# Designing a nanobody against the chaperone FimC

An asparagine in a surface loop marks this site on FimC, a pilus assembly chaperone from Enterobacterales. The starting nanobody (VHH, 114 residues) gathers its CDR3 loop around that residue. All structures and binding effects here are computed predictions, not experimental findings.

Target sequence: MIITLQLAIISRIKLYYRPANLALSPDQAAEKLTFRRNGNVLTLSNPTPYYQTVTELNAGKRVLENALVPPLGETSVKLPSDSGSEITYRTINDYGALTPKMTGKTQ

Starting nanobody: QVQLVESGGGLVQVGGSLRLSCVVSGSVSRILLIGWYRQAPGKRREMVADIIGESRLNYAGSVKGRFTISRDNAKKTSYLQMNNVKPEDTGVYYCRLLGKRTYWGQGTQVTVSS

A model of the two together, with the target as the first chain:
Amino acid sequence: MIITLQLAIISRIKLYYRPANLALSPDQAAEKLTFRRNGNVLTLSNPTPYYQTVTELNAGKRVLENALVPPLGETSVKLPSDSGSEITYRTINDYGALTPKMTGKTQ
Amino acid sequence: QVQLVESGGGLVQVGGSLRLSCVVSGSVSRILLIGWYRQAPGKRREMVADIIGESRLNYAGSVKGRFTISRDNAKKTSYLQMNNVKPEDTGVYYCRLLGKRTYWGQGTQVTVSS
């Protein structure tokens, strides 16, 4: 019983001291982007602490403009009226690598 | 049309210095990223340095402290200052610009000799 209480206390202490800033991989950060459509505007939302450089952004067959989405912020790009419903994209991380092609999550 | 033209490549001795230039021609309304990549024979193209937005600088670990990226907006030119070059720095160096669209230069050869 005493050993069990000590392990529980040690587990909470270890969680308290864990770095809150464990690095997100480029793919993990890129996956956090969300997308909202409103008329001829597509809004990209970035809940991560990293700038996200978005490229190869498509809505169906329509190629959209590249975007730079600030940390914990949003940016918008033009969304032509004939755009498809599926959003796909890639990002460029701080090491210059392209992420795999991803399908956008809607807000 | 936007074109990127690299210059300044050539032969340089180990430990030497070289400055690469990338001139942007045509109209670019907004630059989201401008940077330098390199490709050695048989290897994938890798980032060397870039500027994201107005002033956020990134460097590959292998060149940090030796290479410096800069730009002159009035001349529409990006520079890569290569100091203390090593044989591993040999390759074709490409300029990249991310605006509304993505652009690449044709590349300039850098060869580091011992």

Numbering is sequential along each chain and follows no antibody scheme. The asparagine, FimC Asn66, lies beside Glu65. The site also offers hydrophobic Leu68 and Ile92 on strands, and Tyr51 and Asp94 in loops. Each candidate makes replacements in the current lead, the best nanobody so far.

## 1. Candidate L33R

The nanobody's Leu33, in CDR1, rests against FimC Ile92. Could L33R boost affinity for the target?

Prediction: No, it likely reduces binding sharply. No reliable binding mode emerges. With these neighbours, a long, charged side chain may be hard to fit beside Ile92. The starting design remains the current lead.

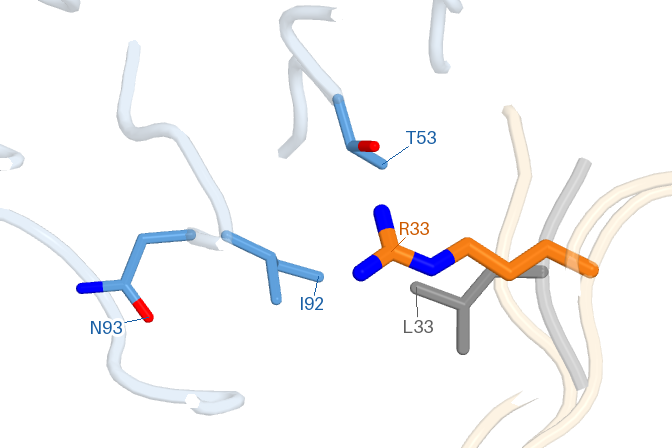
L33R laid onto the earlier pose near FimC Thr53, Ile92 and Asn93, with the old side chain gray, the new one orange and target residues blue. Throughout, dashed lines are the polar contacts of just the one model drawn; the text goes by what most predictions agree on, which may be fewer bonds.

## 2. Candidate K100Y

Lys100 in CDR3 lies against FimC Glu65, forms a salt bridge with it, and shares a backbone hydrogen bond with Asn66. How would K100Y change the interaction?

Prediction: It would weaken it greatly. The nanobody's placement becomes uncertain, and the candidate is dropped. Tyrosine has no positive charge to pair with glutamate, which may explain part of the loss.

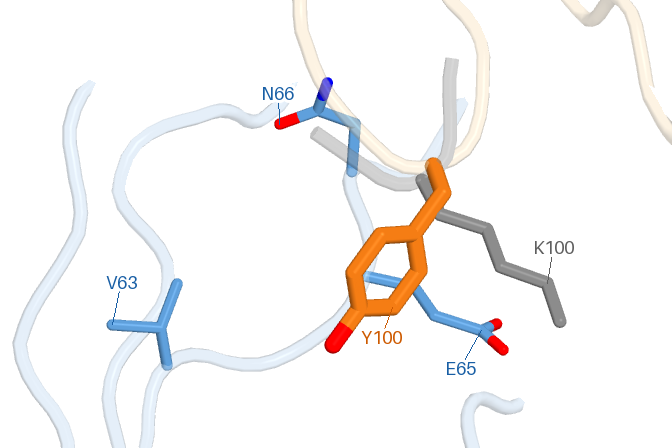
K100Y beside FimC Val63, Glu65 and Asn66.

## 3. Candidate E54G, L57T, N58V, K100R

In CDR2, Glu54 and Leu57 make no lasting target contact, while Asn58 touches FimC Asp94. CDR3's Lys100 pairs with FimC Glu65. In which direction do these replacements push binding?

Prediction: Steeply downward. No convincing complex forms, so none is kept. Arginine preserves the charge at position 100, but the effect of any one replacement cannot be separated from the rest.

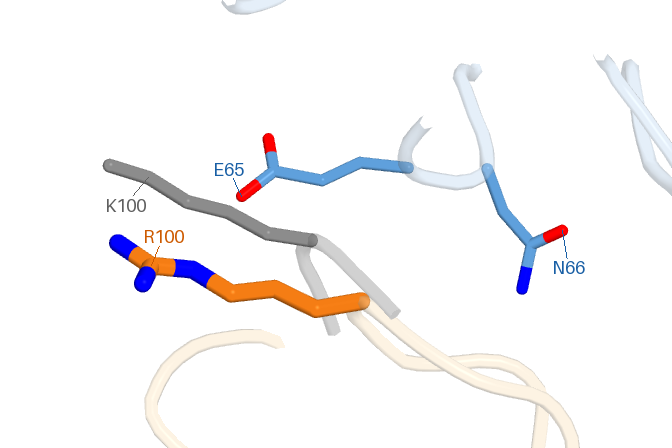
K100R next to FimC Glu65 and Asn66.

## 4. Candidate G53N, R96K, K100R, T102D

CDR2's Gly53 grazes FimC Leu68, and CDR3's Arg96 grazes FimC Ile92 and Gly96. The nanobody's Lys100 pairs with FimC Glu65, and its Thr102 hydrogen-bonds to Asn66. Could these replacements boost affinity?

Prediction: No, binding likely falls a long way. The candidate has no dependable pose and is discarded. Aspartate at 102 might disturb the bond to Asn66, though the other replacements could matter as much.

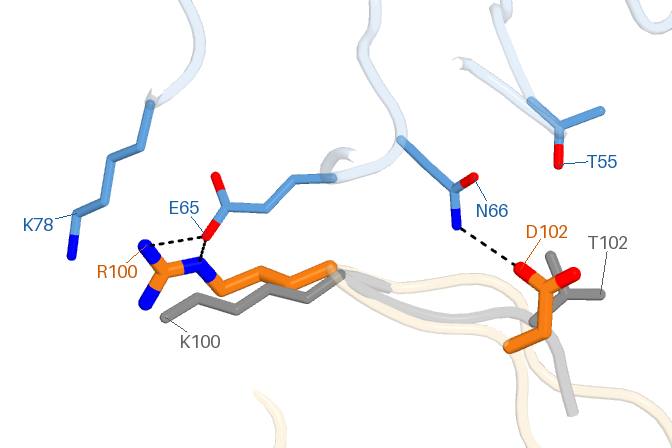
K100R and T102D with FimC Thr55, Glu65, Asn66 and Lys78.

## 5. Candidate L98P

Leu98 in CDR3 nestles against FimC Asn66 and Ile92. How would L98P change the interaction?

Prediction: It would weaken it. The nanobody adopts a different pose, with Pro98 against FimC Leu68 instead. Proline has less reach and restricts the backbone, so it probably cannot support the original arrangement. Leucine stays.

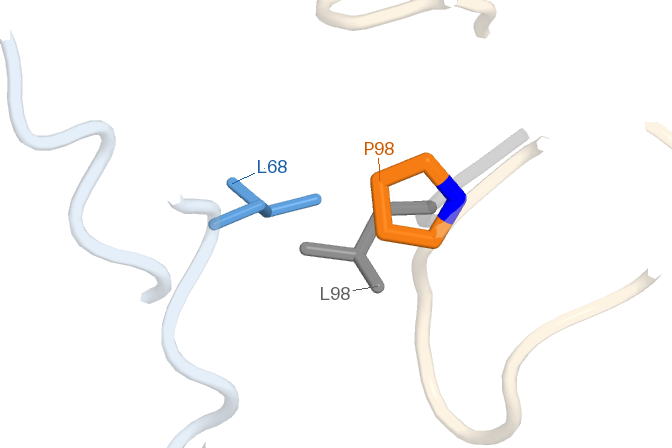
L98P near FimC Leu68, with the old binder laid onto the new pose.

## 6. Candidate R101P

Arg101 in CDR3 hydrogen-bonds to FimC Asn66 through its own backbone. In which direction does R101P push binding?

Prediction: Far downward. No clear docking position remains, and the current lead stands. Proline lacks a backbone amide hydrogen and limits how a loop can bend, and either feature could spoil a contact made by the main chain.

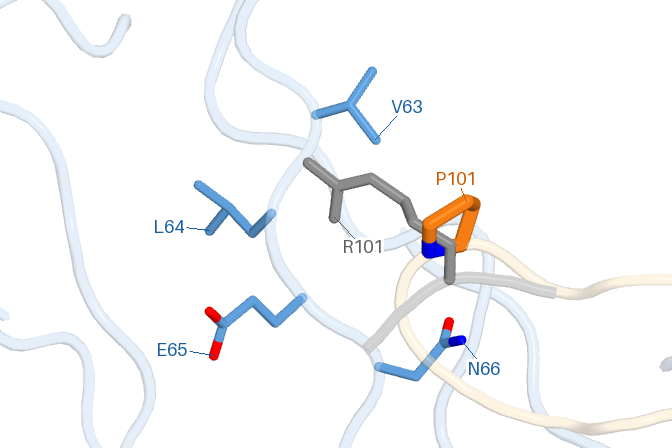
R101P laid onto the earlier pose, beside FimC Val63, Leu64, Glu65 and Asn66.

## 7. Candidate R101Y

The same Arg101, with its backbone bond to FimC Asn66, now becomes tyrosine. Could R101Y boost affinity?

Prediction: No, it likely reduces binding. Tyr101 leans on FimC Glu65, the bond to Asn66 disappears, and the nanobody's Ile52 loses contact with FimC Leu68. A side chain can apparently influence a bond made by its backbone, perhaps by repositioning the loop. Arginine is retained.

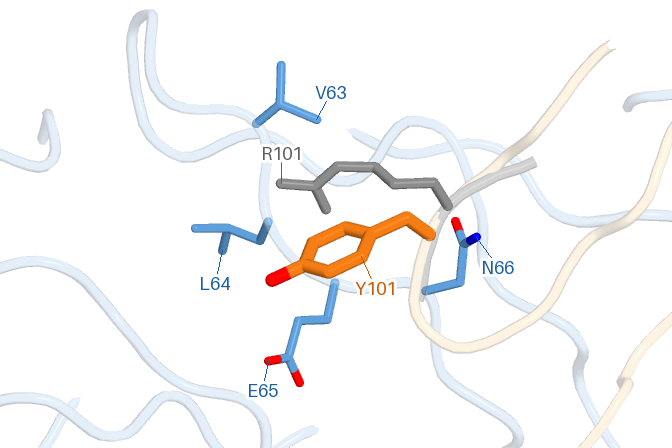
R101Y alongside FimC Val63, Leu64, Glu65 and Asn66.

## 8. Candidate L33A, R96F, L98I, R101E

The nanobody's Leu33 and Leu98 both meet FimC Ile92, which its Arg96 only brushes. Leu98 and the backbone of Arg101 also engage FimC Asn66. How would these replacements change the interaction?

Prediction: They would weaken it severely. The complex cannot be modelled with confidence, and the set is rejected. Altering the partners of Ile92 and Asn66 together may remove too much support, but no single cause is isolated.

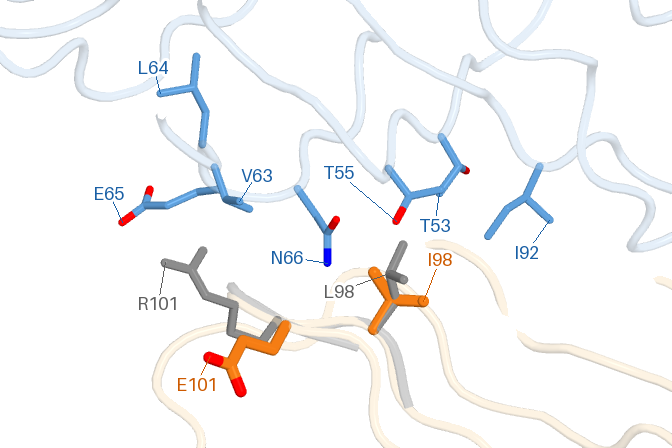
L98I and R101E laid onto the earlier pose, near target residues including Thr53, Glu65, Asn66 and Ile92.

## 9. Candidate G53F, R56Y, L98Q, R101Y

In CDR2, Gly53 skims FimC Leu68 and Arg56 lies against FimC Tyr51. In CDR3, Leu98 and Arg101 contact FimC Asn66, with Leu98 also reaching Ile92. In which direction do these replacements push binding?

Prediction: Strongly downward. No trustworthy pose is found, and the current lead holds. R101Y is already unfavorable alone, and polar glutamine beside hydrophobic Ile92 may add to the cost.

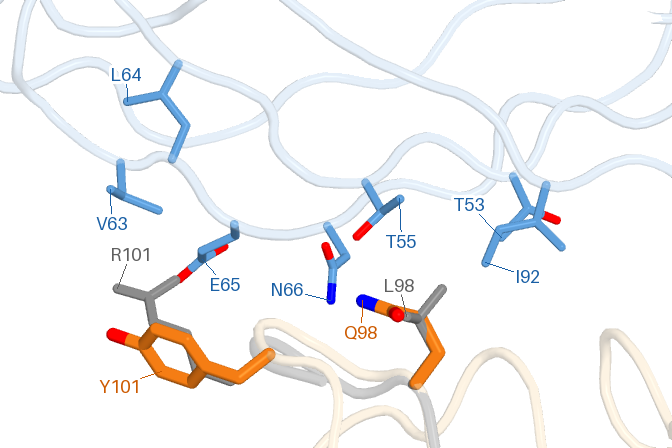
L98Q and R101Y laid onto the earlier pose, near target residues including Leu64, Glu65, Asn66 and Ile92.

## 10. Candidate T102S

Thr102 in CDR3 forms a hydrogen bond with FimC Asn66. Could T102S boost affinity?

Prediction: No, it likely reduces binding drastically. The binding mode becomes unclear, so threonine stays. Serine keeps the hydroxyl and lacks only a methyl group, which suggests that threonine's branch helps orient the hydroxyl or steady the local backbone.

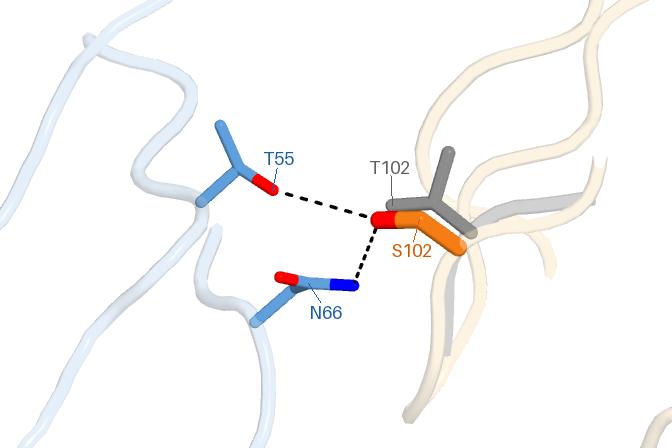
T102S beside FimC Thr55 and Asn66.

## 11. Candidate L98F

The nanobody's Leu98 sits against FimC Asn66 and Ile92. How would L98F change the interaction?

Prediction: It would weaken it. Phe98 keeps those partners and adds FimC Thr53, but the pose shifts and CDR1's Leu32 loses contact with Asn66. The ring seems too bulky to fit without displacing its neighbours, and it is not adopted.

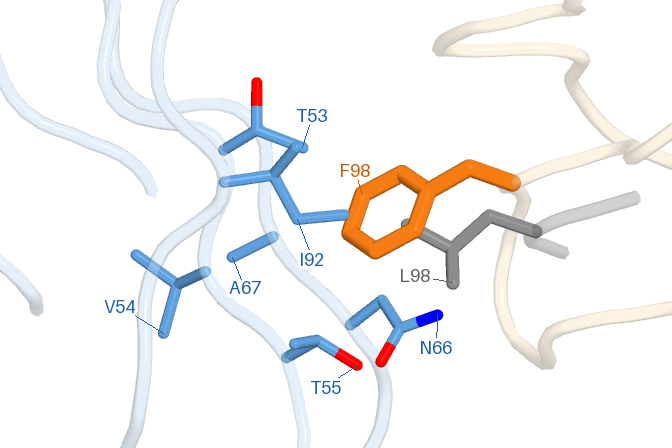
L98F among FimC Thr53, Val54, Thr55, Asn66, Ala67 and Ile92.

## 12. Candidate L33Y, R56V, N58M, K100S

The nanobody's Leu33, Arg56, Asn58 and Lys100 contact FimC Ile92, Tyr51, Asp94 and Glu65, respectively. In which direction do these replacements push binding?

Prediction: Sharply downward. The candidate finds no well-defined position and is set aside. Serine cannot form the salt bridge to Glu65, a plausible contributor, although changes across every CDR leave the cause open.

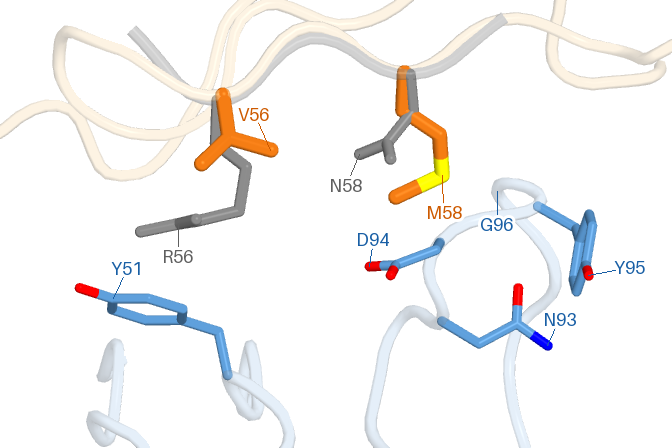
R56V and N58M laid onto the earlier pose, near FimC Tyr51 and Asn93 through Gly96.

## 13. Candidate S55T

Ser55 in CDR2 has no persistent contact with FimC. Could S55T boost affinity?

Prediction: No, binding likely stays about level. Thr55 finds no steady partner either, so its extra methyl group probably has little to act on. The current lead keeps serine.

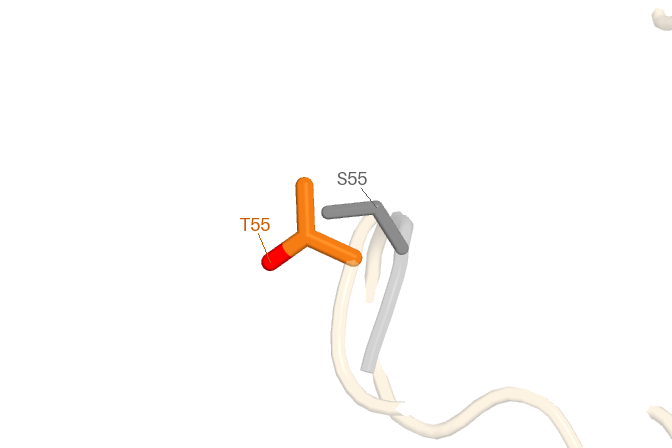
S55T, with no target residue close enough to be drawn.

## 14. Candidate R56W

Arg56 in CDR2 rests on FimC Tyr51. How would R56W change the interaction?

Prediction: It likely wouldn't change it much. Trp56 also lies against Tyr51, suggesting that this contact needs side-chain surface more than positive charge. The replacement is not carried forward.

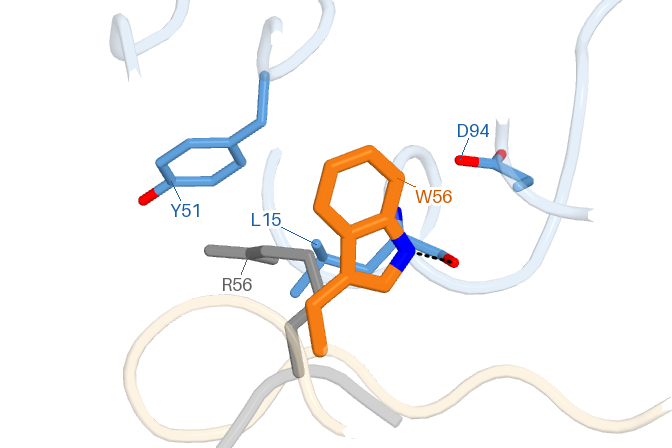
R56W with FimC Leu15, Tyr51 and Asp94.

## 15. Candidate R56L

The same Arg56, against FimC Tyr51, now becomes leucine. In which direction does R56L push binding?

Prediction: Upward. Leu56 keeps the Tyr51 contact, although the nanobody's Asn58 loses its packing against FimC Asp94. A compact hydrophobic side chain may settle more easily on the aromatic ring, but the contacts alone do not explain the gain. This candidate becomes the current lead.

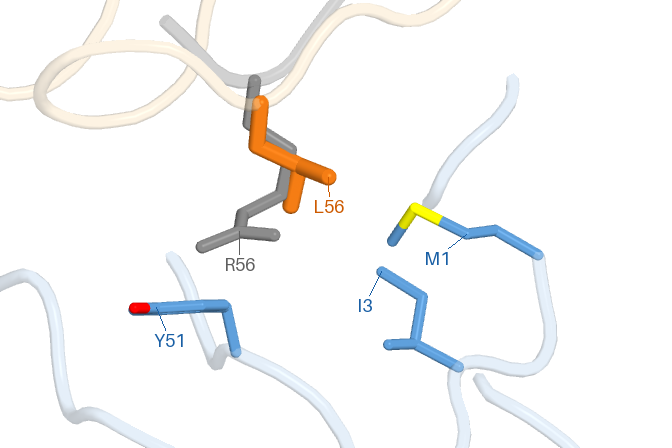
R56L with FimC Met1, Ile3 and Tyr51.

## 16. Candidate L33R, L56R, N58V, L98I

In the current lead, Leu33 only brushes FimC Thr53, and Asn58 only brushes FimC Asp94. The nanobody's Leu56 meets Tyr51, and its Leu98 meets Asn66 and Ile92. Could these replacements boost affinity?

Prediction: Yes, they likely boost binding greatly, and this candidate becomes the current lead. Arg33 lies against FimC Thr53 and Ile92, hydrogen-bonding to Thr53 and to the backbone of Ile92 and Asn93. The restored Arg56 touches Tyr51 and now forms a salt bridge with Asp94, against which Val58 also rests. Ile98 contacts FimC Thr53 and Asn66. Elsewhere, the nanobody's Ile52 gains contact with Tyr51, while framework Tyr37 loses its hydrogen bond to the backbone of FimC Gly96.

Arginine suits this patch chemically, since its hydrocarbon stem can pack while its tip donates hydrogen bonds. Yet L33R alone fares poorly in candidate 1, which differs from this one only at positions 58 and 98. Val58, Ile98 or both probably allow Arg33 to fit, so the credit belongs to the combination.

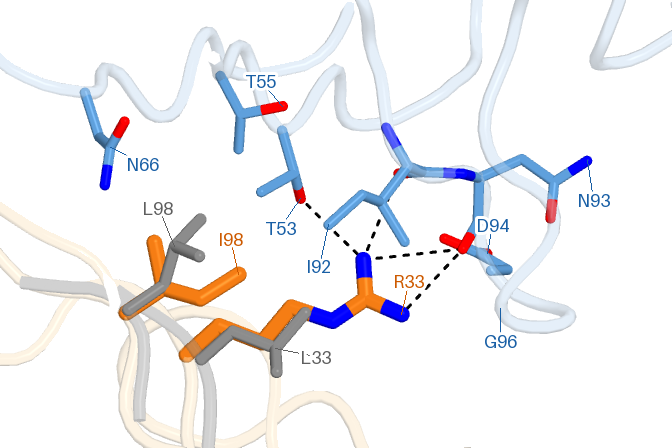
L98I and L33R among target residues including Thr53, Asn66, Ile92 and Asn93.

## 17. Candidate L32V, I52F, R56Q, R96H

CDR1's Leu32 covers FimC Asn66, Ala67 and Leu68. In CDR2, Ile52 touches FimC Tyr51 and Leu68, while Arg56 touches Tyr51 and pairs with Asp94. CDR3's Arg96 now rests on FimC Ile92. How would these replacements change the interaction?

Prediction: They would weaken it greatly. No credible pose survives, and the current lead is unchanged. Glutamine gives up the salt bridge while the other replacements reshape packing surfaces, so several losses may add together.

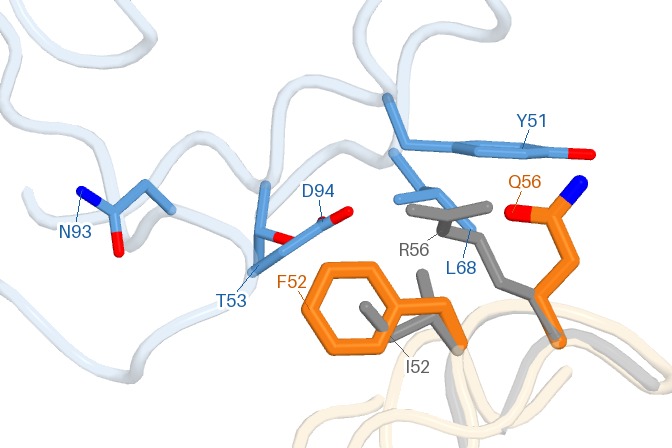
R56Q and I52F laid onto the earlier pose, near FimC Tyr51, Thr53, Leu68, Asn93 and Asp94.

## 18. Candidate L32N

The nanobody's Leu32 lies across FimC Asn66, Ala67 and Leu68. In which direction does L32N push binding?

Prediction: Far downward. The nanobody can no longer be placed reliably, so leucine stays. Polar asparagine is probably a poor cover for the nonpolar surface of Ala67 and Leu68.

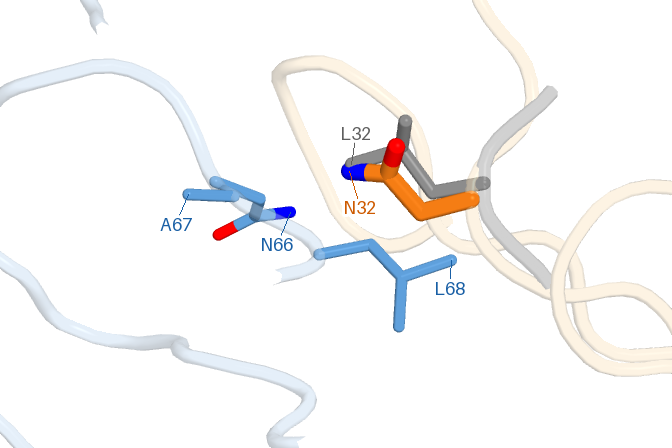
L32N laid onto the earlier pose, beside FimC Asn66, Ala67 and Leu68.

## The resulting design

Candidate 16 is the best overall, with a confidently modelled interface and predicted binding far better than the start. It carries L33R, N58V and L98I, with position 56 back at its original arginine.

Final nanobody: QVQLVESGGGLVQVGGSLRLSCVVSGSVSRILRIGWYRQAPGKRREMVADIIGESRLVYAGSVKGRFTISRDNAKKTSYLQMNNVKPEDTGVYYCRLIGKRTYWGQGTQVTVSS

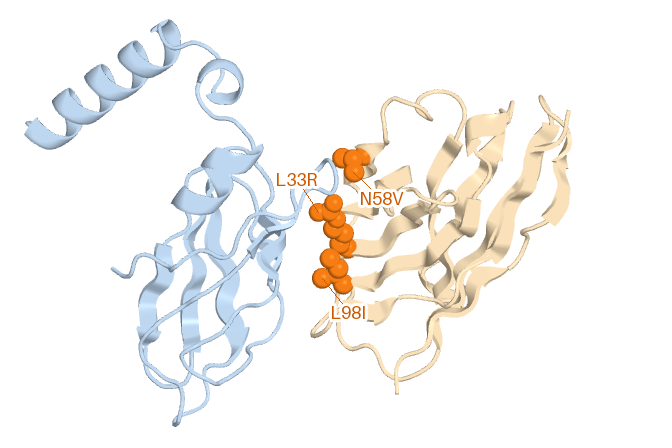
The whole final complex, with FimC pale blue, the nanobody pale orange and side chains that differ from the start as orange spheres.

## What FimC wants from a binder

The predictions favor a CDR3 that holds FimC Asn66 through the backbones of Gly99, Lys100 and Arg101, helped by threonine at 102 and by Lys100's salt bridge to FimC Glu65. Nearby, the nanobody's hydrophobic Leu32 and Ile52 cover FimC Leu68, and framework Met47, never varied here, rests on FimC Tyr95 and Gly96.

They also favor Arg33, Val58 and Ile98 as a set: an arginine that reaches FimC Thr53 and the backbone of Ile92 and Asn93, accompanied by compact, branched hydrophobic side chains. Position 56 accepts arginine, tryptophan or leucine against FimC Tyr51, and in the final setting arginine adds a salt bridge to Asp94.

The predictions argue against proline at 98 or 101, the aromatic replacements tried at 98, 100 and 101, asparagine at 32, and even serine at 102. They also disfavor arginine at 33 when it is introduced alone, so that replacement is best judged together with its neighbours.